User: The target is a DUF1492 domain-containing protein, possibly just one domain of it, and the binder is an antibody Fv.

Target sequence: MTLTEISRYFHLNETIQKNREALKFLRERAEPAAPSLNGMPHASGVKDSTGRLAVEIADMDARITYLEEQAEQERDKAVAFCATIQDARLYLIFRLRFVRCLTWAEVADLLGDYYTEEGVCRMAYNYLAKTEKEKPTAQSA

Starting design: VH: QVQLVQSGAEVKKPGASVKVSCKAFGYTFTNYDIHWVRQAPGQGLEWVGWIDPLVGLTRYAQKFQGRVTMTRDTSISTAYMELSRLRSDDTAVYYCAREKDGSKSGLDSWGQGTMVTVSS VL: DIQMTQSPSSVSASVGDRVTIACQASQYIYRKLNWYQQRPGKAPQLLIYKASRLQSGVPSRFSGSGSGTDFTLTINSLQPEDFATYYCQQSEGKSYTFGGGTKLEIK

The predicted pose of the binder on its target:
């Protein structure tokens, strides 16, 4: 398991969040304008663009749904890897970072005063590097 | 078999506190959030809050903020909900239910419920 | 909080009927909507999650649809065991919220 592989769920969630923010912006532009303070009538031709925004909103919603489906699969892989971790402290770090998708700063804060953002990040990286070197060879029987 | 087993019914006076337990069986306790949901007699479901048993992170519905405390003991796979300053309108069945942590995939297993009766 | 408006509050139907139950969110919740069945005296059970995904062990006569703010639970070919109360529930917000419920009664 590499850092890139175990981080896929985390990064998919970041991408999903960015797409949600973009969708919120599109939905706000598709809503009727705030009430006019001067009472001027709206031009009729401007309203035809809401149909185009509706299509963009539907496309973005479908993309978020697709990304959420991919994220579910990557979450299952991250969960399976975490189950192999025997050290309780590393198990906690990996669950918080790669399944709960917390920032390294948030992970450090939850672990307490003796942990720093840089420290927990390095603990995770060192463990992944160690397990790559100690990969069992396909031998035995 | 996945199972959530709750503590028995409670009768309390107004102003008292109640602590309901929820013991998990058949799965890794720290892999799931525990939610608490209540239902007053003849009424609908009302979400109270949730706890992440791995680190004890909690979120409470605004209505209960300041009156509810959720805790857990991972050594016995048990979650707790304590509700203080009880009122008669806190009379309800209190359910615990689990959800895969962070997944938003629904409350897929429920306890049997604990009736809490608050009577003057 | 995101309010969930569920309709109708009750419906009478016969075995074999098709029933639809609507749920409307006060804010955009994407597909973060779940459906539960509650039989009298029992805990709720998850039927549908993420708007349209069928929970394991739930009969295929149950289906869910919708996205955004408007959602529907459909029960095809109603069976005797389907007479219960149904709740929608959103999981997008910081607080989860339930609809008011729909009681499905035998005609």
């Amino acid at each position: 398991m590499t850092l890139t592989e175990i981080s896929r769920y985390f990064h998919l969630n970041e991408t999903i969040q960015k797409n949600r923010e973009a969708l919120k912006f599109l939905r706000e532009r598709a809503e009727p304008a705030a009430p006019s303070l001067n009472g001027m009538p709206h031009a009729s031709g401007v309203k035809d663009s809401t149909g185009r925004l509706a299509v963009e909103i539907a496309d973005m919603d479908a993309r978020i749904t697709y990304l959420e489906e991919q994220a579910e699969q990557e979450r299952d892989k991250a969960v399976a890897f975490c189950a192999t971790i025997q050290d309780a402290r590393l198990y906690l770090i990996f669950r918080l970072r790669f399944v709960r998708c917390l920032t390294w700063a948030e992970v450090a804060d939850l672990l307490g005063d003796y942990y720093t953002e840089e420290g927990v990040c390095r603990m995770a990286y060192n463990y992944l590097a160690k397990t790559e070197k100690e990969k069992p060879t396909a031998q035995s029987a | 078999q996945v199972q959530l087993v709750q503590s028995g019914a409670e009768v309390k006076k107004p102003g008292a506190s109640v602590k309901v337990s929820c013991k998990a069986f058949g799965y890794t306790f720290t892999n799931y959030d525990i939610h608490w949901v209540r239902q007053a007699p003849g009424q609908g479901l009302e979400w109270v809050g949730w706890i992440d048993p791995l680190v004890g992170l909690t979120r409470y519905a605004q209505k209960f903020q300041g009156r509810v405390t959720m805790t857990r003991d991972t050594s016995i796979s048990t979650a707790y909900m304590e509700l203080s300053r009880l009122r008669s309108d806190d009379t309800a069945v209190y359910y615990c239910a689990r959800e895969k942590d962070g997944s938003k995939s629904g409350l897929d297993s429920w306890g049997q419920g604990t009736m809490v009766t608050v009577s003057s | 909080d995101i309010q969930m408006t569920q309709s109708p509050s009750s419906v009478s139907a016969s075995v074999g009927d098709r029933v639809t139950i609507a749920c409307q969110a006060s804010q955009y919740i994407y597909r973060k909507l779940n459906w539960y069945q509650q039989r009298p005296g029992k805990a709720p059970q998850l039927l549908i999650y993420k708007a349209s995904r069928l929970q394991s062990g739930v009969p295929s006569r149950f289906s869910g649809s919708g996205s955004g703010t408007d959602f529907t639970l459909t029960i095809n070919s109603l069976q005797p065991e389907d007479f219960a109360t149904y709740y929608c529930q959103q999981s997008e917000g910081k607080s989860y919220t339930f609809g008011g419920g729909t009681k499905l009664e035998i005609k």

What is the site like?

Model: It is a helical surface with many charged residues, including Arg20, Arg27, Asp61, Glu72, Arg75, Arg95 and Arg100, and a hydrophobic patch around Tyr91, Leu92 and Leu96. I mark the binder's heavy and light chains HC and LC, numbering each sequentially rather than by an antibody scheme. Every structure and binding effect here is a computed prediction, not a measurement.

User: The first round pairs HC Thr28Ile with LC Tyr28Glu. The threonine grazes target Tyr91, while the tyrosine rests against target Leu23 and Arg27 and hydrogen-bonds to Asp61. Is the pair deleterious to binding?

Model: No, it is predicted to be advantageous, and both substitutions carry forward. HC Ile28 has no stable contact, but LC Glu28 forms a salt bridge with target Arg27, which also gains a hydrogen bond from LC Ser67. Some HC packing against target Leu96, Arg100 and Leu110 is lost. The new charge pair may explain the gain, though neither substitution can be credited separately.

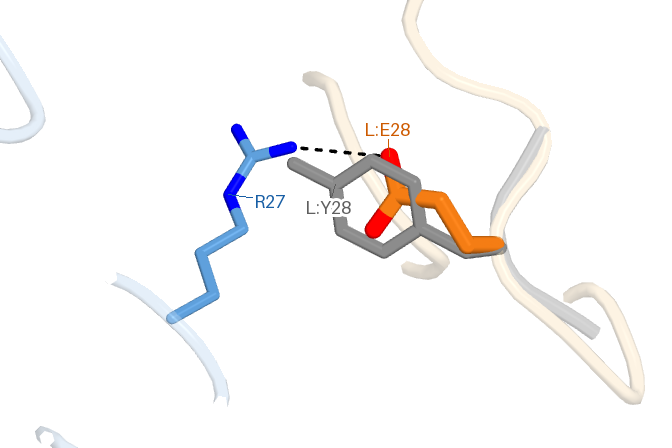
LC Tyr28Glu near target Arg27, with the old binder laid onto the new pose, the old side chain in gray, the new in orange and the target in blue. These views use one predicted model apiece and draw its polar contacts as dashes; the text counts only contacts that most of the models share.

User: LC Tyr30, in CDR-L1, lies against target Arg20. Does LC Tyr30Gln sort as stronger binder, weaker binder or no change?

Model: A far weaker binder than the best design so far, by prediction, so tyrosine stays. The variant cannot be placed reliably on the target, leaving its contacts unknown. An aromatic ring offers arginine a broad face, which glutamine probably cannot replace.

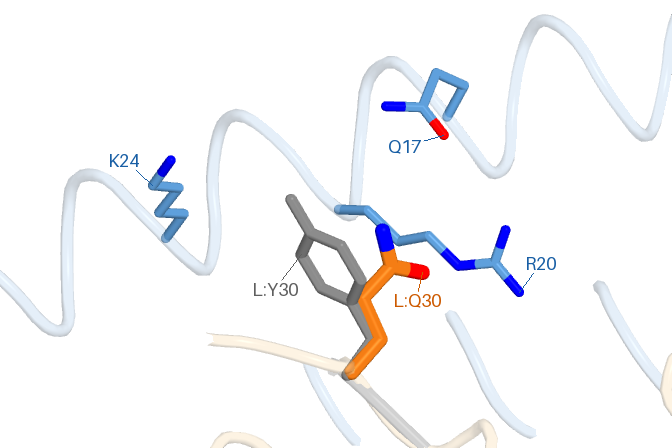
LC Tyr30Gln, laid onto the earlier design's pose, with target Gln17, Arg20 and Lys24.

User: LC Arg53, in CDR-L2, touches target Glu69 and forms a salt bridge with Glu72. Does LC Arg53Asn strengthen binding?

Model: No, predicted binding gets much weaker, and arginine is retained. LC Asn53 makes no lasting contact, although the HC picks up contacts with target Tyr9 and Arg100. A short, neutral side chain seems to lack both the reach and the charge for this acidic patch.

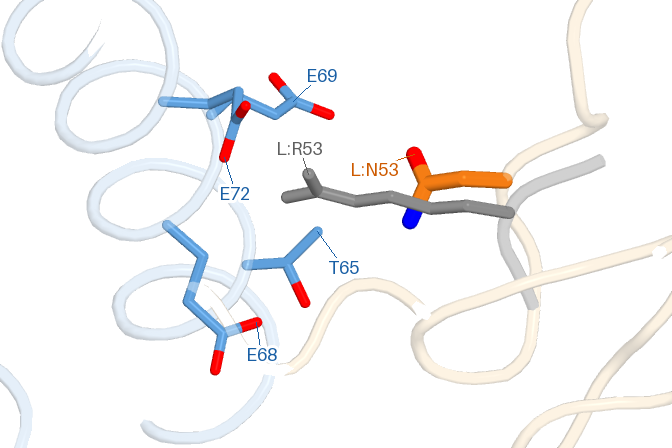
LC Arg53Asn with target Thr65, Glu68, Glu69 and Glu72.

User: HC Asp101, in CDR-H3, forms salt bridges with target Arg75 and Arg95, plus a backbone hydrogen bond to Arg75. LC Glu28 pairs with target Arg27. Would skipping the combination of HC Asp101Leu and LC Glu28Tyr mean missing a better binder?

Model: No, modelled binding declines, and neither is kept. HC Leu101 preserves the backbone bond but trades the salt bridges for packing against target Arg95, Val99 and Arg100. LC Tyr28 lies against target Arg27 and Asp61, hydrogen-bonding to the latter. Lost charge pairing is a plausible cause, but this round cannot apportion it between the positions.

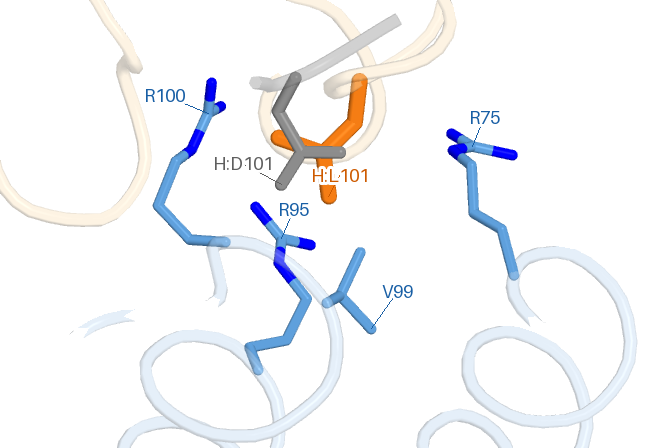
HC Asp101Leu with target Arg75, Arg95, Val99 and Arg100.

User: Back at LC Tyr30, against target Arg20, what is your best estimate of whether LC Tyr30Glu strengthens, weakens or preserves binding?

Model: It weakens binding greatly, by this estimate, and is set aside. As with glutamine, no trustworthy pose emerges. Glutamate could in principle pair with arginine, so the two results suggest that the ring matters more here than polarity or opposite charge.

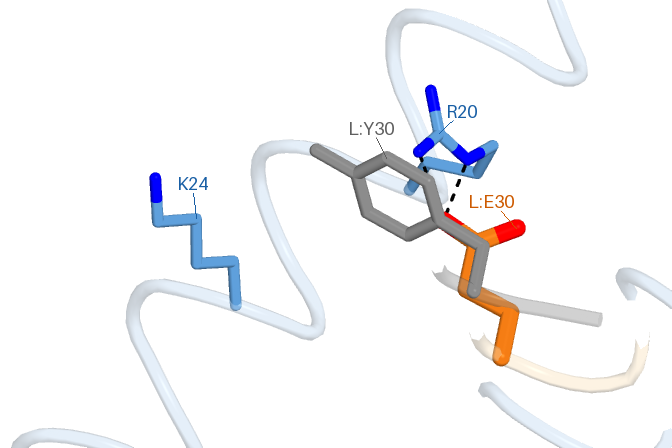
LC Tyr30Glu with target Arg20 and Lys24.

User: HC Thr30, in CDR-H1, only brushes target Tyr91 and Arg95. Is HC Thr30Ile deleterious?

Model: Yes, it is predicted to be deleterious, so threonine stays. HC Ile30 settles against target Tyr91, while HC Leu57 and HC Asp101 gain packing with target Leu110 and Arg100, respectively. These added contacts do not explain the decline.

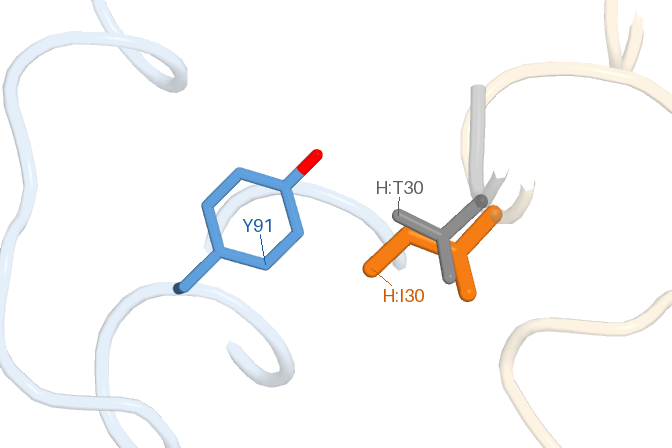
HC Thr30Ile with target Tyr91.

User: LC Tyr49 is a framework residue in marginal contact with target Glu72. Which bin does LC Tyr49Asn fall into: stronger, weaker or unchanged?

Model: Stronger, as computed, and it joins the best design so far. LC Asn49 has no persistent target contact, and HC Asn31 loses its hydrogen bond to target Tyr91 and its packing with Arg95. The contacts offer no clear reason for the gain.

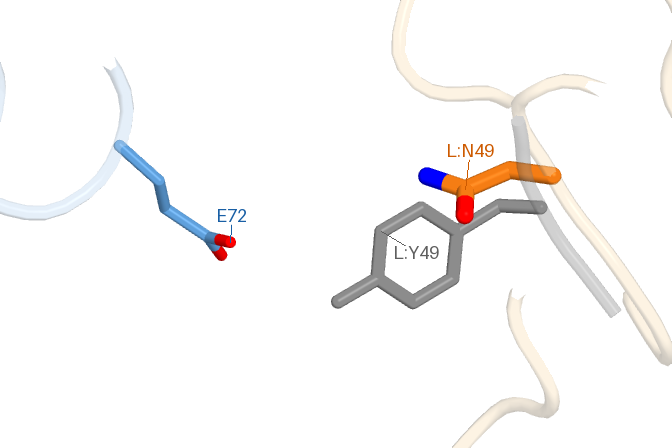
LC Tyr49Asn with target Glu72.

User: In the current model, HC Leu54 in CDR-H2 nestles against target Tyr91, Leu92 and Arg95, and LC Glu28 touches target Lys24. Do HC Leu54Gln and LC Glu28Ile together strengthen binding?

Model: No, binding is expected to get far weaker, and both are discarded. HC Gln54 touches and hydrogen-bonds to target Tyr91 but loses Leu92 and Arg95, while LC Ile28 rests against target Lys24 and Arg27. HC Asn31 also loses its hydrogen bond to target Arg95. The cost could come from putting a polar group on the hydrophobic patch, removing an acid near basic residues, or both.

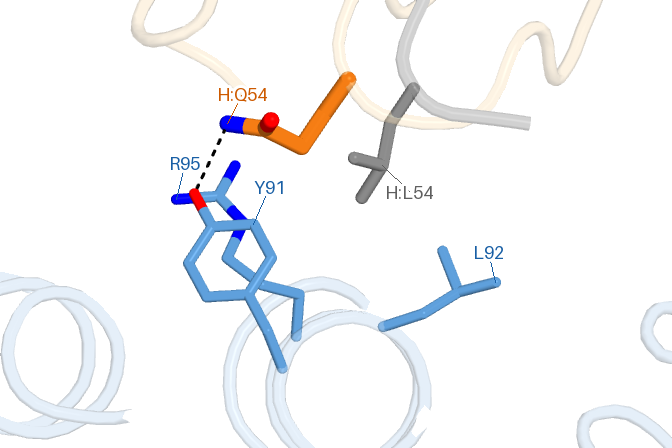
HC Leu54Gln with target Tyr91, Leu92 and Arg95.

User: HC Asp101 still pairs with target Arg75 and Arg95. If I pass over HC Asp101Leu on its own, do I miss a better binder?

Model: No, drop it; predicted binding declines sharply. Leucine contacts target Arg95, Val99 and Arg100, but the salt bridges and the backbone bond to Arg75 disappear. With the substitution isolated, it appears that hydrophobic packing cannot replace a negative charge among these arginines.

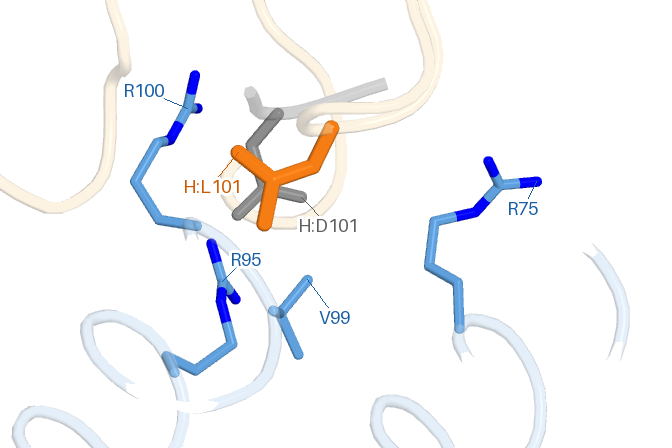
HC Asp101Leu among target Arg75, Arg95, Val99 and Arg100.

User: LC Lys32, in CDR-L1, touches target Arg20, putting two positive charges close together. Would you estimate that LC Lys32Trp strengthens, weakens or preserves binding?

Model: It weakens binding severely, by this estimate, so lysine remains. Tryptophan lies against target Glu68 and hydrogen-bonds to it. The HC gains contacts with target Tyr91 and Arg100, but LC Arg31 loses its salt bridge to target Asp61, and LC Ser67 its hydrogen bond to target Arg27. The bulky ring may disturb its surroundings enough to outweigh any relief from repulsion.

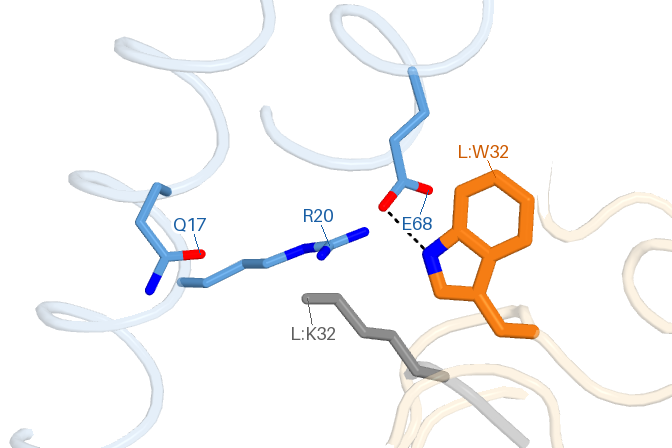
LC Lys32Trp with target Gln17, Arg20 and Glu68.

User: HC Asp52, in CDR-H2, sits against target Arg100 and forms a salt bridge with it. Does HC Asp52Tyr harm binding?

Model: No, the prediction is that it helps, and it enters the best design so far. HC Tyr52 packs against both target Leu96 and Arg100, and HC Asn31 regains its hydrogen bond to target Tyr91 and its packing with Arg95. The ring probably suits this border between hydrophobic and charged surface. The old salt bridge may be dispensable because HC Asp33 still pairs with target Arg100.

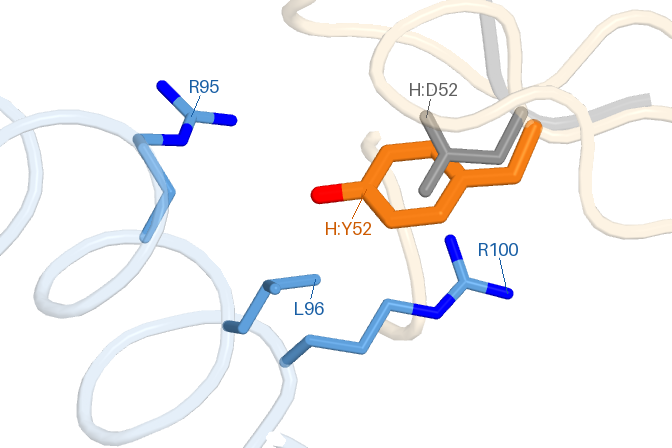
HC Asp52Tyr with target Arg95, Leu96 and Arg100.

User: With that tyrosine in place, HC Asp101 keeps its bonds to target Arg75 and Arg95. How does HC Asp101Leu sort now: stronger, weaker or no change?

Model: Far weaker again in the prediction, so aspartate stays. Leucine holds the backbone bond to target Arg75 and touches Arg100, but the salt bridges are gone, as are the contacts HC Asn31 has just regained. The backbone bond alone seems insufficient.

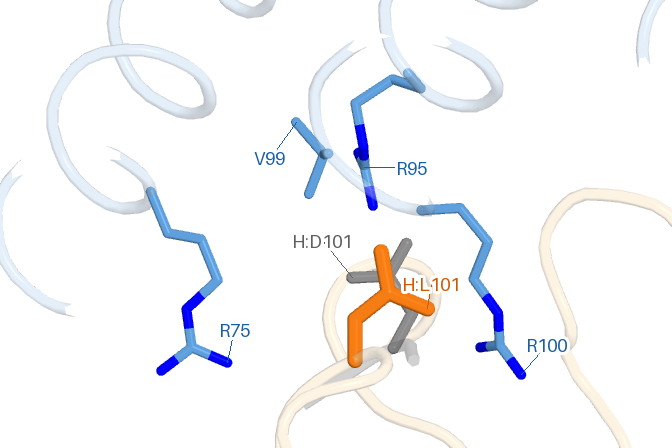
HC Asp101Leu beside target Arg75, Arg95, Val99 and Arg100.

User: HC Asp101Ser replaces that same partner of target Arg75 and Arg95 with a small polar residue. Does it strengthen binding?

Model: No, computed binding gets weaker, though less drastically than with leucine, and serine is not adopted. It keeps the backbone bond to target Arg75 and adds a hydrogen bond to Arg100, while HC Asn31 loses the same contacts. A hydroxyl probably makes up for only part of the missing charge.

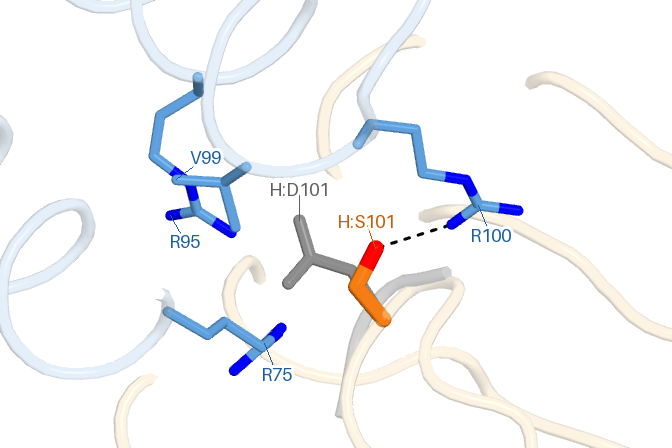
HC Asp101Ser with target Arg75, Arg95, Val99 and Arg100.

User: LC Glu28 forms a salt bridge with target Arg27 in this design. Would leaving out LC Glu28Tyr mean missing a better binder?

Model: No, it is predicted to bind about the same, so glutamate stays. Tyrosine rests against target Arg27. Elsewhere, LC Tyr30 gains packing with target Ile64, LC Arg31 with target Thr65, and LC Glu92 forms a salt bridge with target Arg20. These may offset the lost charge pair, which cautions against crediting the first round's gain to glutamate alone.

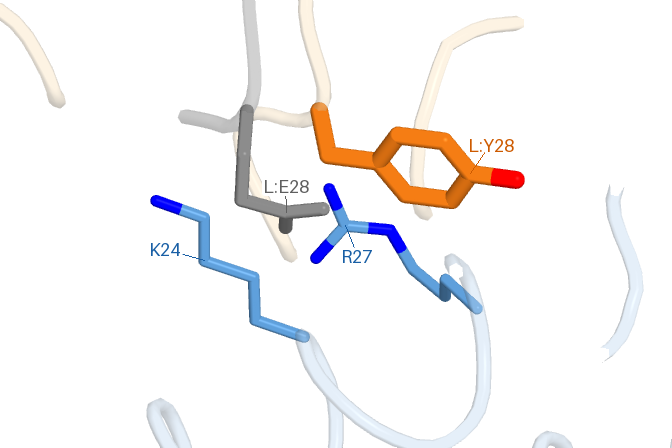
LC Glu28Tyr with target Lys24 and Arg27.

User: Which design is best overall?

Model: The one carrying HC Thr28Ile, HC Asp52Tyr, LC Tyr28Glu and LC Tyr49Asn. It is predicted to bind far better than the start, with a confidently modelled interface.

Final design: VH: QVQLVQSGAEVKKPGASVKVSCKAFGYIFTNYDIHWVRQAPGQGLEWVGWIYPLVGLTRYAQKFQGRVTMTRDTSISTAYMELSRLRSDDTAVYYCAREKDGSKSGLDSWGQGTMVTVSS VL: DIQMTQSPSSVSASVGDRVTIACQASQEIYRKLNWYQQRPGKAPQLLINKASRLQSGVPSRFSGSGSGTDFTLTINSLQPEDFATYYCQQSEGKSYTFGGGTKLEIK

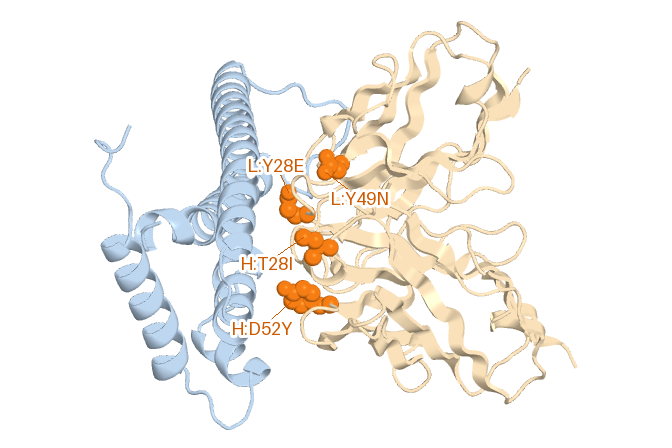
The whole final complex, with the target in pale blue, the binder in pale orange and side chains that differ from the start as orange spheres.

User: What does this target want from a binder?

Model: The predictions favor an acid at HC 101 for target Arg75 and Arg95, and a long, basic side chain at LC 53 for target Glu72. Other arginines suit aromatic partners: tyrosine at LC 30 for target Arg20, and at HC 52 for target Arg100 and nearby Leu96.

In the final model, HC Leu54 and HC Val55 cover the hydrophobic patch, HC Asn31 hydrogen-bonds to target Tyr91 and Arg95, and HC Asp33 and LC Arg31 pair with target Arg100 and Asp61, although no round isolates these binder residues. LC 28 accepts glutamate or tyrosine, and LC 49 does better with asparagine than tyrosine, for unclear reasons.

The predictions argue against removing the charge at HC 101 or LC 53, swapping the LC 30 ring for a flexible polar side chain, placing tryptophan at LC 32 or isoleucine at HC 30, and combining HC Leu54Gln with LC Glu28Ile.